Side-chain replacements in a minibinder against an ArsR family regulator

The target is an ArsR family transcriptional regulator from Alteraurantiacibacter.

Target sequence: MNESLDPKLDQAFAALSDPTRRAILRQLARGEASVGEIALHHPISQPAISRHLKVLEEAGLVETVRSAQARPRRLRPDGMVRAQRFLDEMAAYWPDRFDRLGQFLEQERDHK

Starting binder: MRISDMDLEQQKELIIEWFRRHPKLSPGQAVFAVVVFEYIMVQKFGKEKARKAFLEALEQAKKETKNPNLIEVLEEAIEELE

In silico complex, binder last:
């Protein structure tokens, strides 16, 4: 049950042990940004930001939009799908009724 | 119903309930949850509406939890949104 984790997800957890990388990832959840734009929010150099972004890219969480000017970084869509699946699986393994409550409320609306 | 199908208030309530029901998150798990929830809300409702509603959800989750990992992650995220 707990040993079948996605290797990319394990790498992602390791990448998030650093508070700066956590903050960068949260910023990118709100929209894509260039290295310079990211650096405006952090008290470290642009080369240091670039190194953090490389770790996040290697972990499968971030990608460079190479077709756009300034080469902005964004959260990888497939990485977000993997993260959402992980959250859904955690909810499924806990004994509470949270997911079923959501489905129940949806069923109430759909019966019209 | 998937979270991405919910309206703004439904997502806010789900986020609060999700953190309530997962009291033993590691810091990485907590950040994943915060990032994913915000991403979904921003994609559906836009950054401005998402910021306000998401901030409210995180503040409520922070009030309710005793998990120091989650408190730390939520405090970091709230500070960035304020």
């Amino acid at each position: 049950m707990n040993e079948s984790l996605d290797p990319k997800l394990d790498q992602a957890f390791a990448a998030l042990s650093d508070p700066t990388r956590r903050a960068i990832l949260r910023q990118l959840a709100r929209g894509e940004a260039s290295v310079g734009e990211i650096a405006l929010h952090h008290p470290i150099s642009q080369p240091a930001i670039s190194r953090h972004l490389k770790v996040l890219e290697e972990a499968g969480l971030v990608e460079t939009v190479r077709s756009a000017q300034a080469r902005p970084r964004r959260l990888r869509p497939d990485g977000m799908v993997r993260a959402q699946r992980f959250l859904d699986e955690m909810a499924a393994y806990w004994p509470d009724r949270f997911d079923r409550l959501g489905q129940f409320l949806e069923q109430e609306r759909d019966h019209k | 119903m998937r979270i991405s199908d919910m309206d703004l208030e439904q997502q806010k309530e789900l986020i609060i309930e999700w953190f309530r029901r997962h009291p033993k998150l590691s810091p990485g798990q907590a950040v994943f949850a915060v990032v994913v929830f915000e991403y979904i809300m921003v994609q559906k409702f836009g950054k401005e509406k998402a910021r306000k509603a998401f901030l409210e959800a995180l503040e409520q989750a922070k009030k309710e939890t005793k998990n120091p990992n989650l408190i730390e992650v939520l405090e970091e995220a709230i500070e960035e949104l304020e």

All structures and binding effects here are computed rather than measured, and may be mistaken.

The first step is E to W at binder position 38, and predicted affinity falls far below that of the parent, here the starting design. E38, on helix 2, lies against target A29 and R30 and forms a salt bridge with the arginine. With tryptophan, the binder cannot be placed reliably. Lost charge and added bulk could both contribute, and the parent stays.

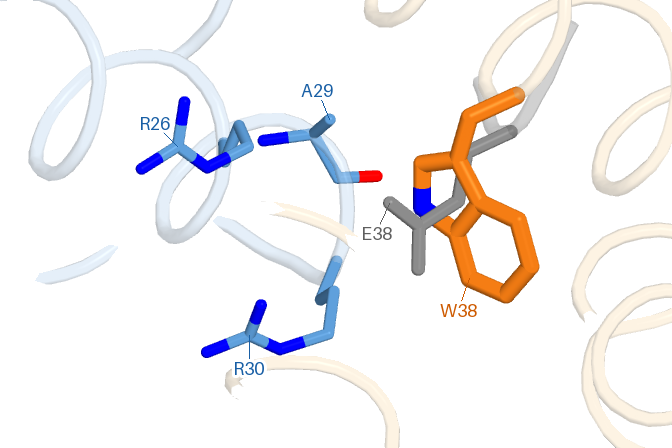
E to W at position 38, with the old side chain in gray, the new one in orange and target R26, A29 and R30 in blue. In every panel, a dashed line is a polar contact in that particular model; only those that persist from model to model count as bonds in the text.

Were the binder to take on M to N at position 1, predicted binding would be about the same. Neither side chain makes a lasting contact from this terminal loop. Binder E80 picks up a contact with target R26, to no evident benefit, and methionine is retained.

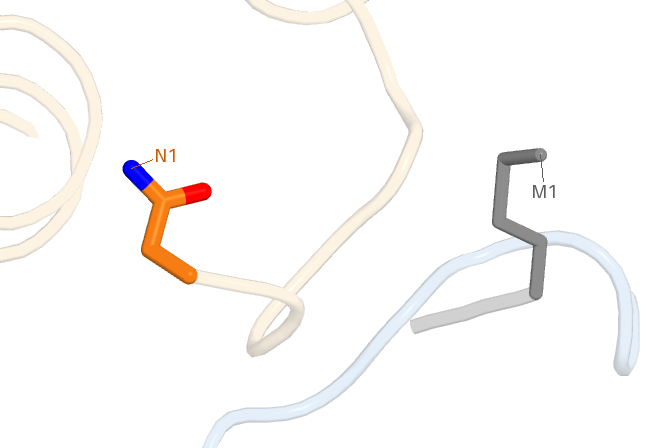
M to N at position 1, with the old binder laid onto the new pose and no target residue near enough to draw.

Modelling suggests that E to V at position 72 leaves recognition of the target essentially unaffected. E72, on helix 4, pairs with target R22, whereas valine has no steady partner. That bridge seems dispensable, perhaps because binder E76 also engages R22. The replacement is not carried forward.

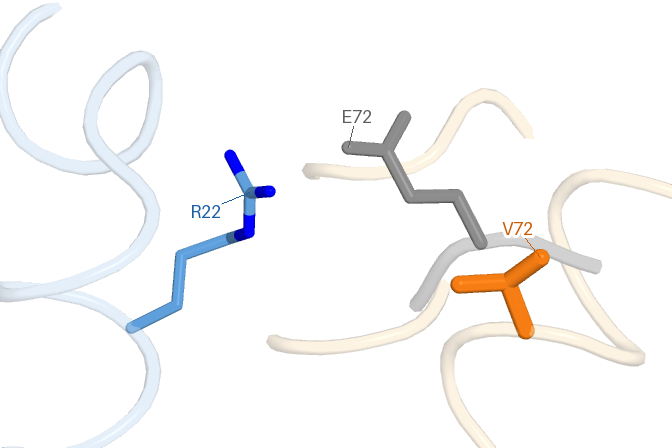
E to V at position 72, beside target R22.

Predicted affinity following F to E at position 32 turns out far lower. The phenylalanine projects from helix 2 into a nonpolar patch formed by target L9, A12, F13 and L16. The glutamate variant has no dependable docking arrangement, probably because burying a carboxylate there strips away its water without offering a countercharge. The parent stands.

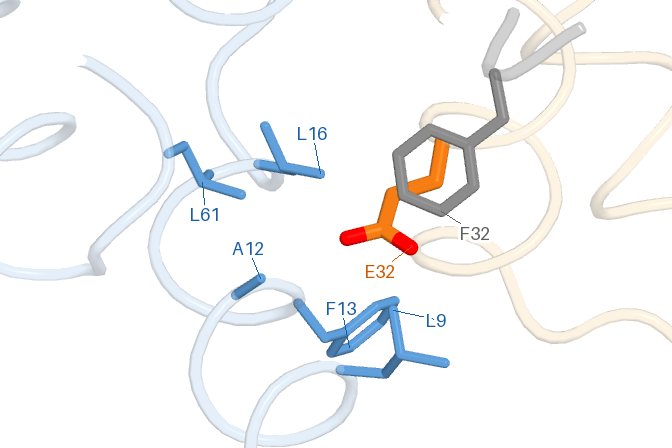
F to E at position 32, with target L9, A12, F13, L16 and L61.

Next is K to D at position 47, and computed affinity worsens. Both residues only graze target R30 from helix 3. Elsewhere, binder R2, I3 and E17 gain contacts with target D88, L87 and L101 respectively, while binder V34 loses target R26. These scattered changes do not clearly explain the result, and lysine stays.

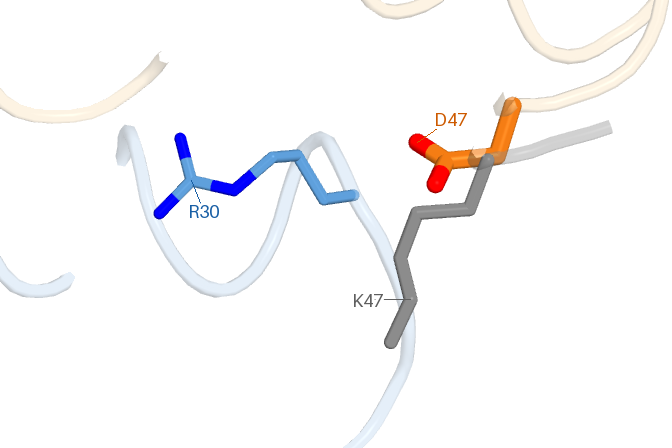
K to D at position 47, near target R30.

With V to M at position 36, the expected result is a loss of binding. This helix 2 valine sits against target A83, Q84 and L87. Methionine keeps those neighbours and also reaches target M80, so the contacts alone do not account for the loss. A compact side chain may fit at less cost than a long, flexible one. Valine is kept.

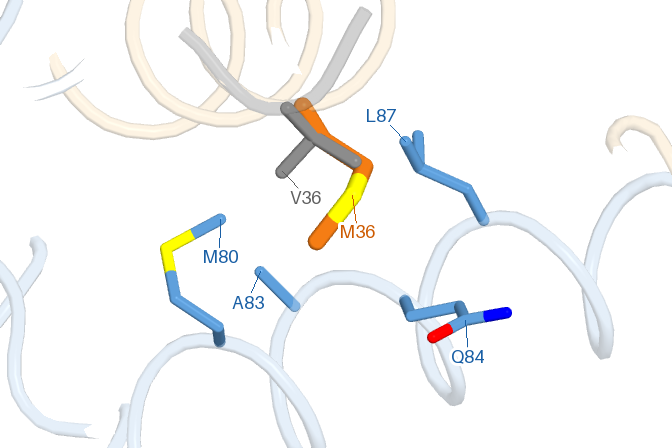
V to M at position 36, with target M80, A83, Q84 and L87.

The calculations suggest that F to L at position 32 greatly enhances recognition. Leucine preserves the contacts with target F13 and L16, gives up L9 and A12, and adds A83. The patch appears to want a hydrophobic residue, and the smaller, branched leucine may settle between the target's helices more comfortably than a flat ring. This variant becomes the parent.

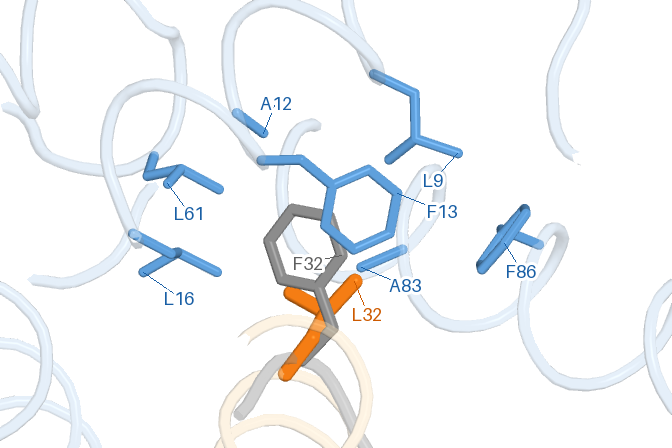
F to L at position 32, among target L9, A12, F13, L16, L61, A83 and F86.

Modelled affinity after E to D at position 38 comes out far lower. Aspartate still touches target A29 and R30 and keeps the salt bridge. However, binder E80 loses its own bridge to R30, and binder R21 and H22 lose their packing against target W94 and M90 respectively. Charge alone appears insufficient: reaching the arginine with a shorter side chain may strain the rest of the interface. Glutamate remains.

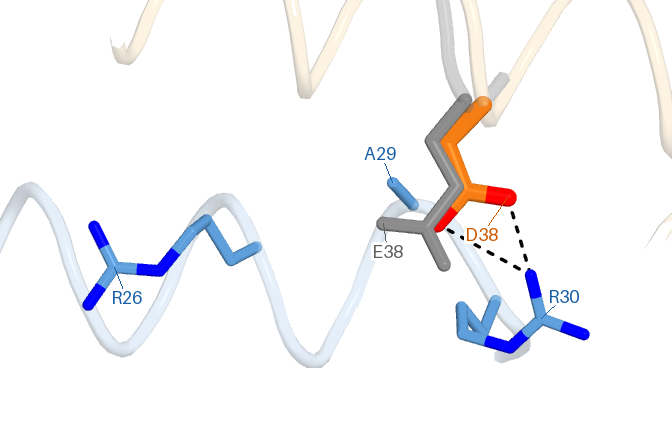
E to D at position 38, with target R26, A29 and R30.

The next replacement is E to N at position 80, and predicted affinity declines. In the parent, this helix 4 glutamate bridges to target R26 and R30, which the neutral asparagine merely brushes. Binder E38 also loses its bridge to R30, and binder V34 its contact with R26. The carboxylate may help position both arginines for their other partners, and it is retained.

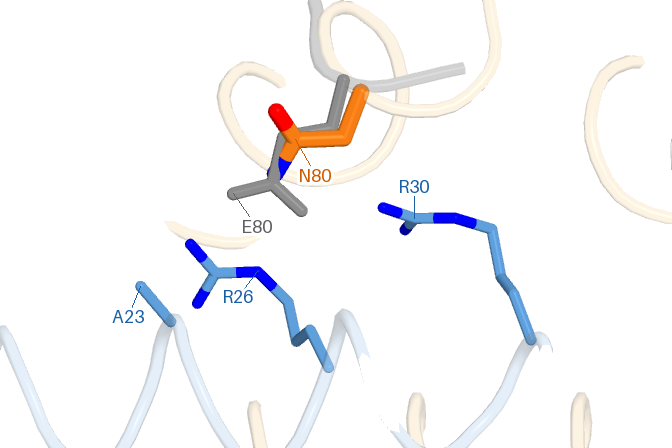
E to N at position 80, with target A23, R26 and R30.

Were the binder to carry V to F at position 35, a large loss of binding would be expected. Valine nestles against target L25 and R26 from the middle of helix 2, and with phenylalanine no trustworthy complex emerges. Since both are hydrophobic, the likely problem is a lack of room for the ring. The parent is unchanged.

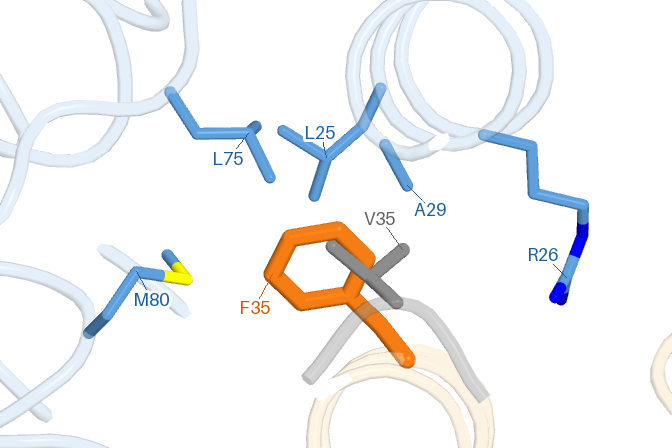
V to F at position 35, with target L25, R26, A29, L75 and M80.

Our modelling suggests that L to V at position 81 hinders recognition. Either residue makes only glancing contact with target R30 from the end of helix 4, and elsewhere binder A33 parts from target L87. The local contacts offer little explanation, although leucine generally suits a helix better than valine does. The replacement is set aside.

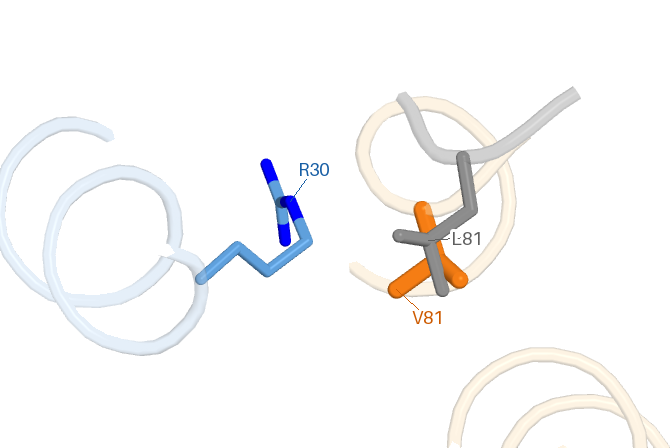
L to V at position 81, beside target R30.

Computed affinity following L to W at position 81 proves lower. Tryptophan gives up leucine's light touch on target R30, and the binder shifts on the target. Binder P27, V35 and F37 gain contacts with target R22, L75 and L87 respectively, while binder A33, V34 and E38 lose their packing against L87, R26 and R30. With both a smaller and a larger residue faring worse, leucine may help seat the binder indirectly, and it stays.

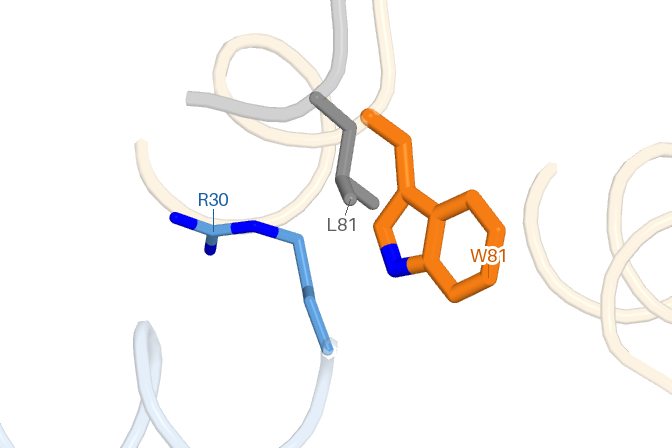
L to W at position 81, beside target R30.

Then comes E to Y at position 38, and predicted affinity drops sharply. Glutamate's contacts with target A29 and R30 give way to a complex too uncertain to interpret. Taken with the tryptophan and aspartate results, this suggests that the site needs both a negative charge and glutamate's reach. E38 is kept.

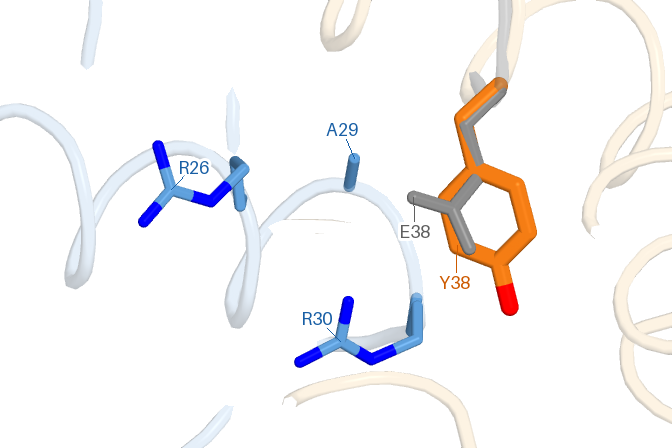
E to Y at position 38, with the variant laid onto the parent's pose beside target R26, A29 and R30.

Given L to Y at position 14, the predicted result is an improvement in binding. In the current parent, this helix 1 leucine has no persistent target contact, whereas tyrosine just reaches target D88. Binder R21 and V34 meanwhile lose contact with target W94 and R26 respectively. A hydroxyl could suit the nearby aspartate, but so faint a contact is a thin explanation. The variant becomes the parent, carrying Y14 along with L32.

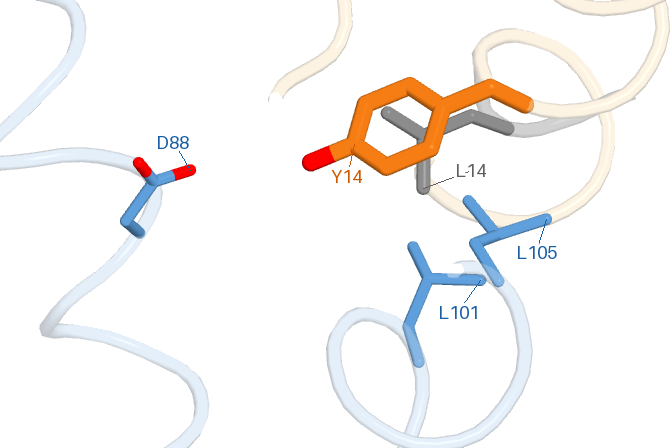
L to Y at position 14, with target D88, L101 and L105.

The model suggests that P to I at position 27 enhances recognition. Proline, at the start of helix 2, has no regular partner on the target. Isoleucine rests against target R22, and binder E72 regains a salt bridge to that arginine. The branched hydrocarbon may support the arginine's aliphatic stem, which could matter more than a bridge that seemed dispensable earlier. I27 joins Y14 and L32 in the parent.

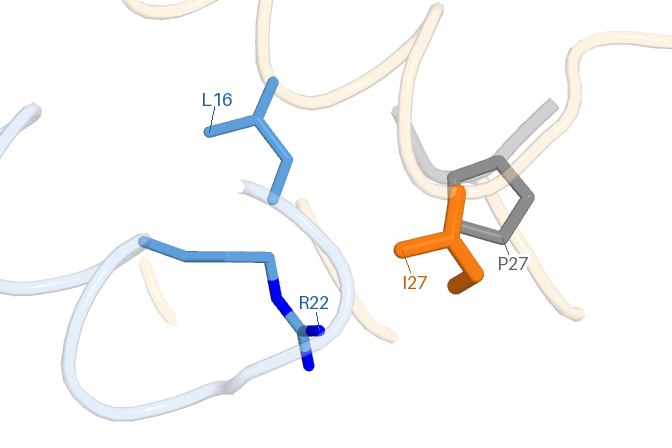
P to I at position 27, with target L16 and R22.

Predicted affinity after W to V at position 18 turns out lower. Tryptophan extends from helix 1 to target L87 and M90, while valine makes no sustained contact. The short side chain probably leaves this hydrophobic surface uncovered, and a new contact between binder K47 and target R30 does not compensate. Tryptophan is retained.

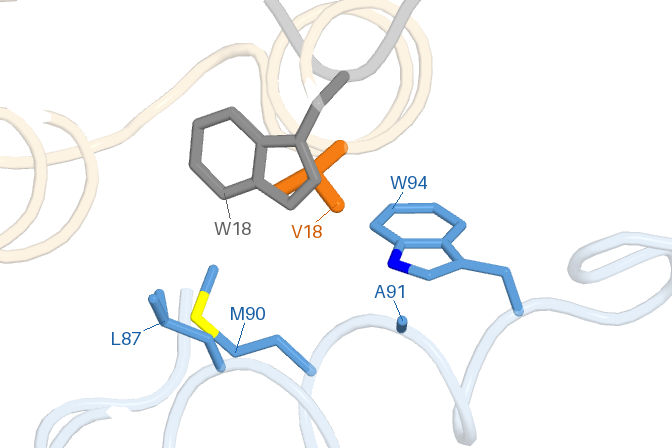
W to V at position 18, with target L87, M90, A91 and W94.

The best design of the series combines L to Y at position 14, P to I at position 27 and F to L at position 32. It is predicted to bind far better than the starting design, and its interface is modelled with confidence.

Best design: MRISDMDLEQQKEYIIEWFRRHPKLSIGQAVLAVVVFEYIMVQKFGKEKARKAFLEALEQAKKETKNPNLIEVLEEAIEELE

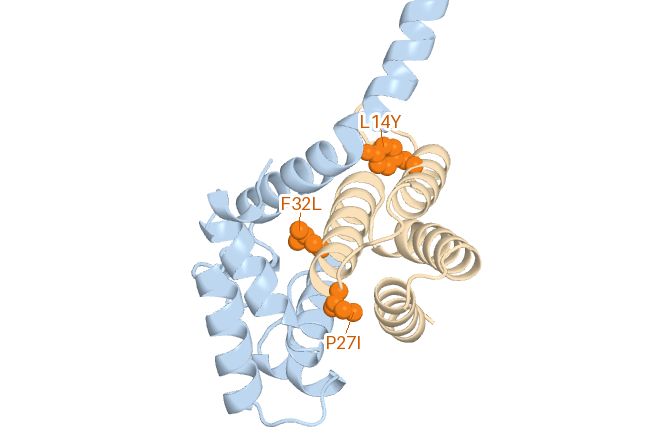
The whole final complex, with the target in pale blue, the binder in pale orange and the side chains that differ from the start as orange spheres.

For this target, the predictions favor a closely fitted hydrophobic face on binder helix 2. Leucine is the preferred residue among those tried at position 32, against target F13 and A83. Compact valines suit position 35, against target L25 and R26, and position 36, against target A83, Q84 and L87. At the flanks, isoleucine at 27 covers target R22, and the large W18 reaches target L87 and M90. Tyrosine at 14 and leucine at 81 are also favored, for less clear reasons.

Beside this face, the predictions favor glutamates directed at the target's arginines, with binder E38 meeting R30 and binder E80 spanning R26 and R30. The bridge from binder E72 appears optional. The changes to avoid are a buried negative charge at 32, larger side chains at 35 or 36, a small one at 18, a shorter acid or an aromatic ring at 38, aspartate at 47 and loss of the charge at 80.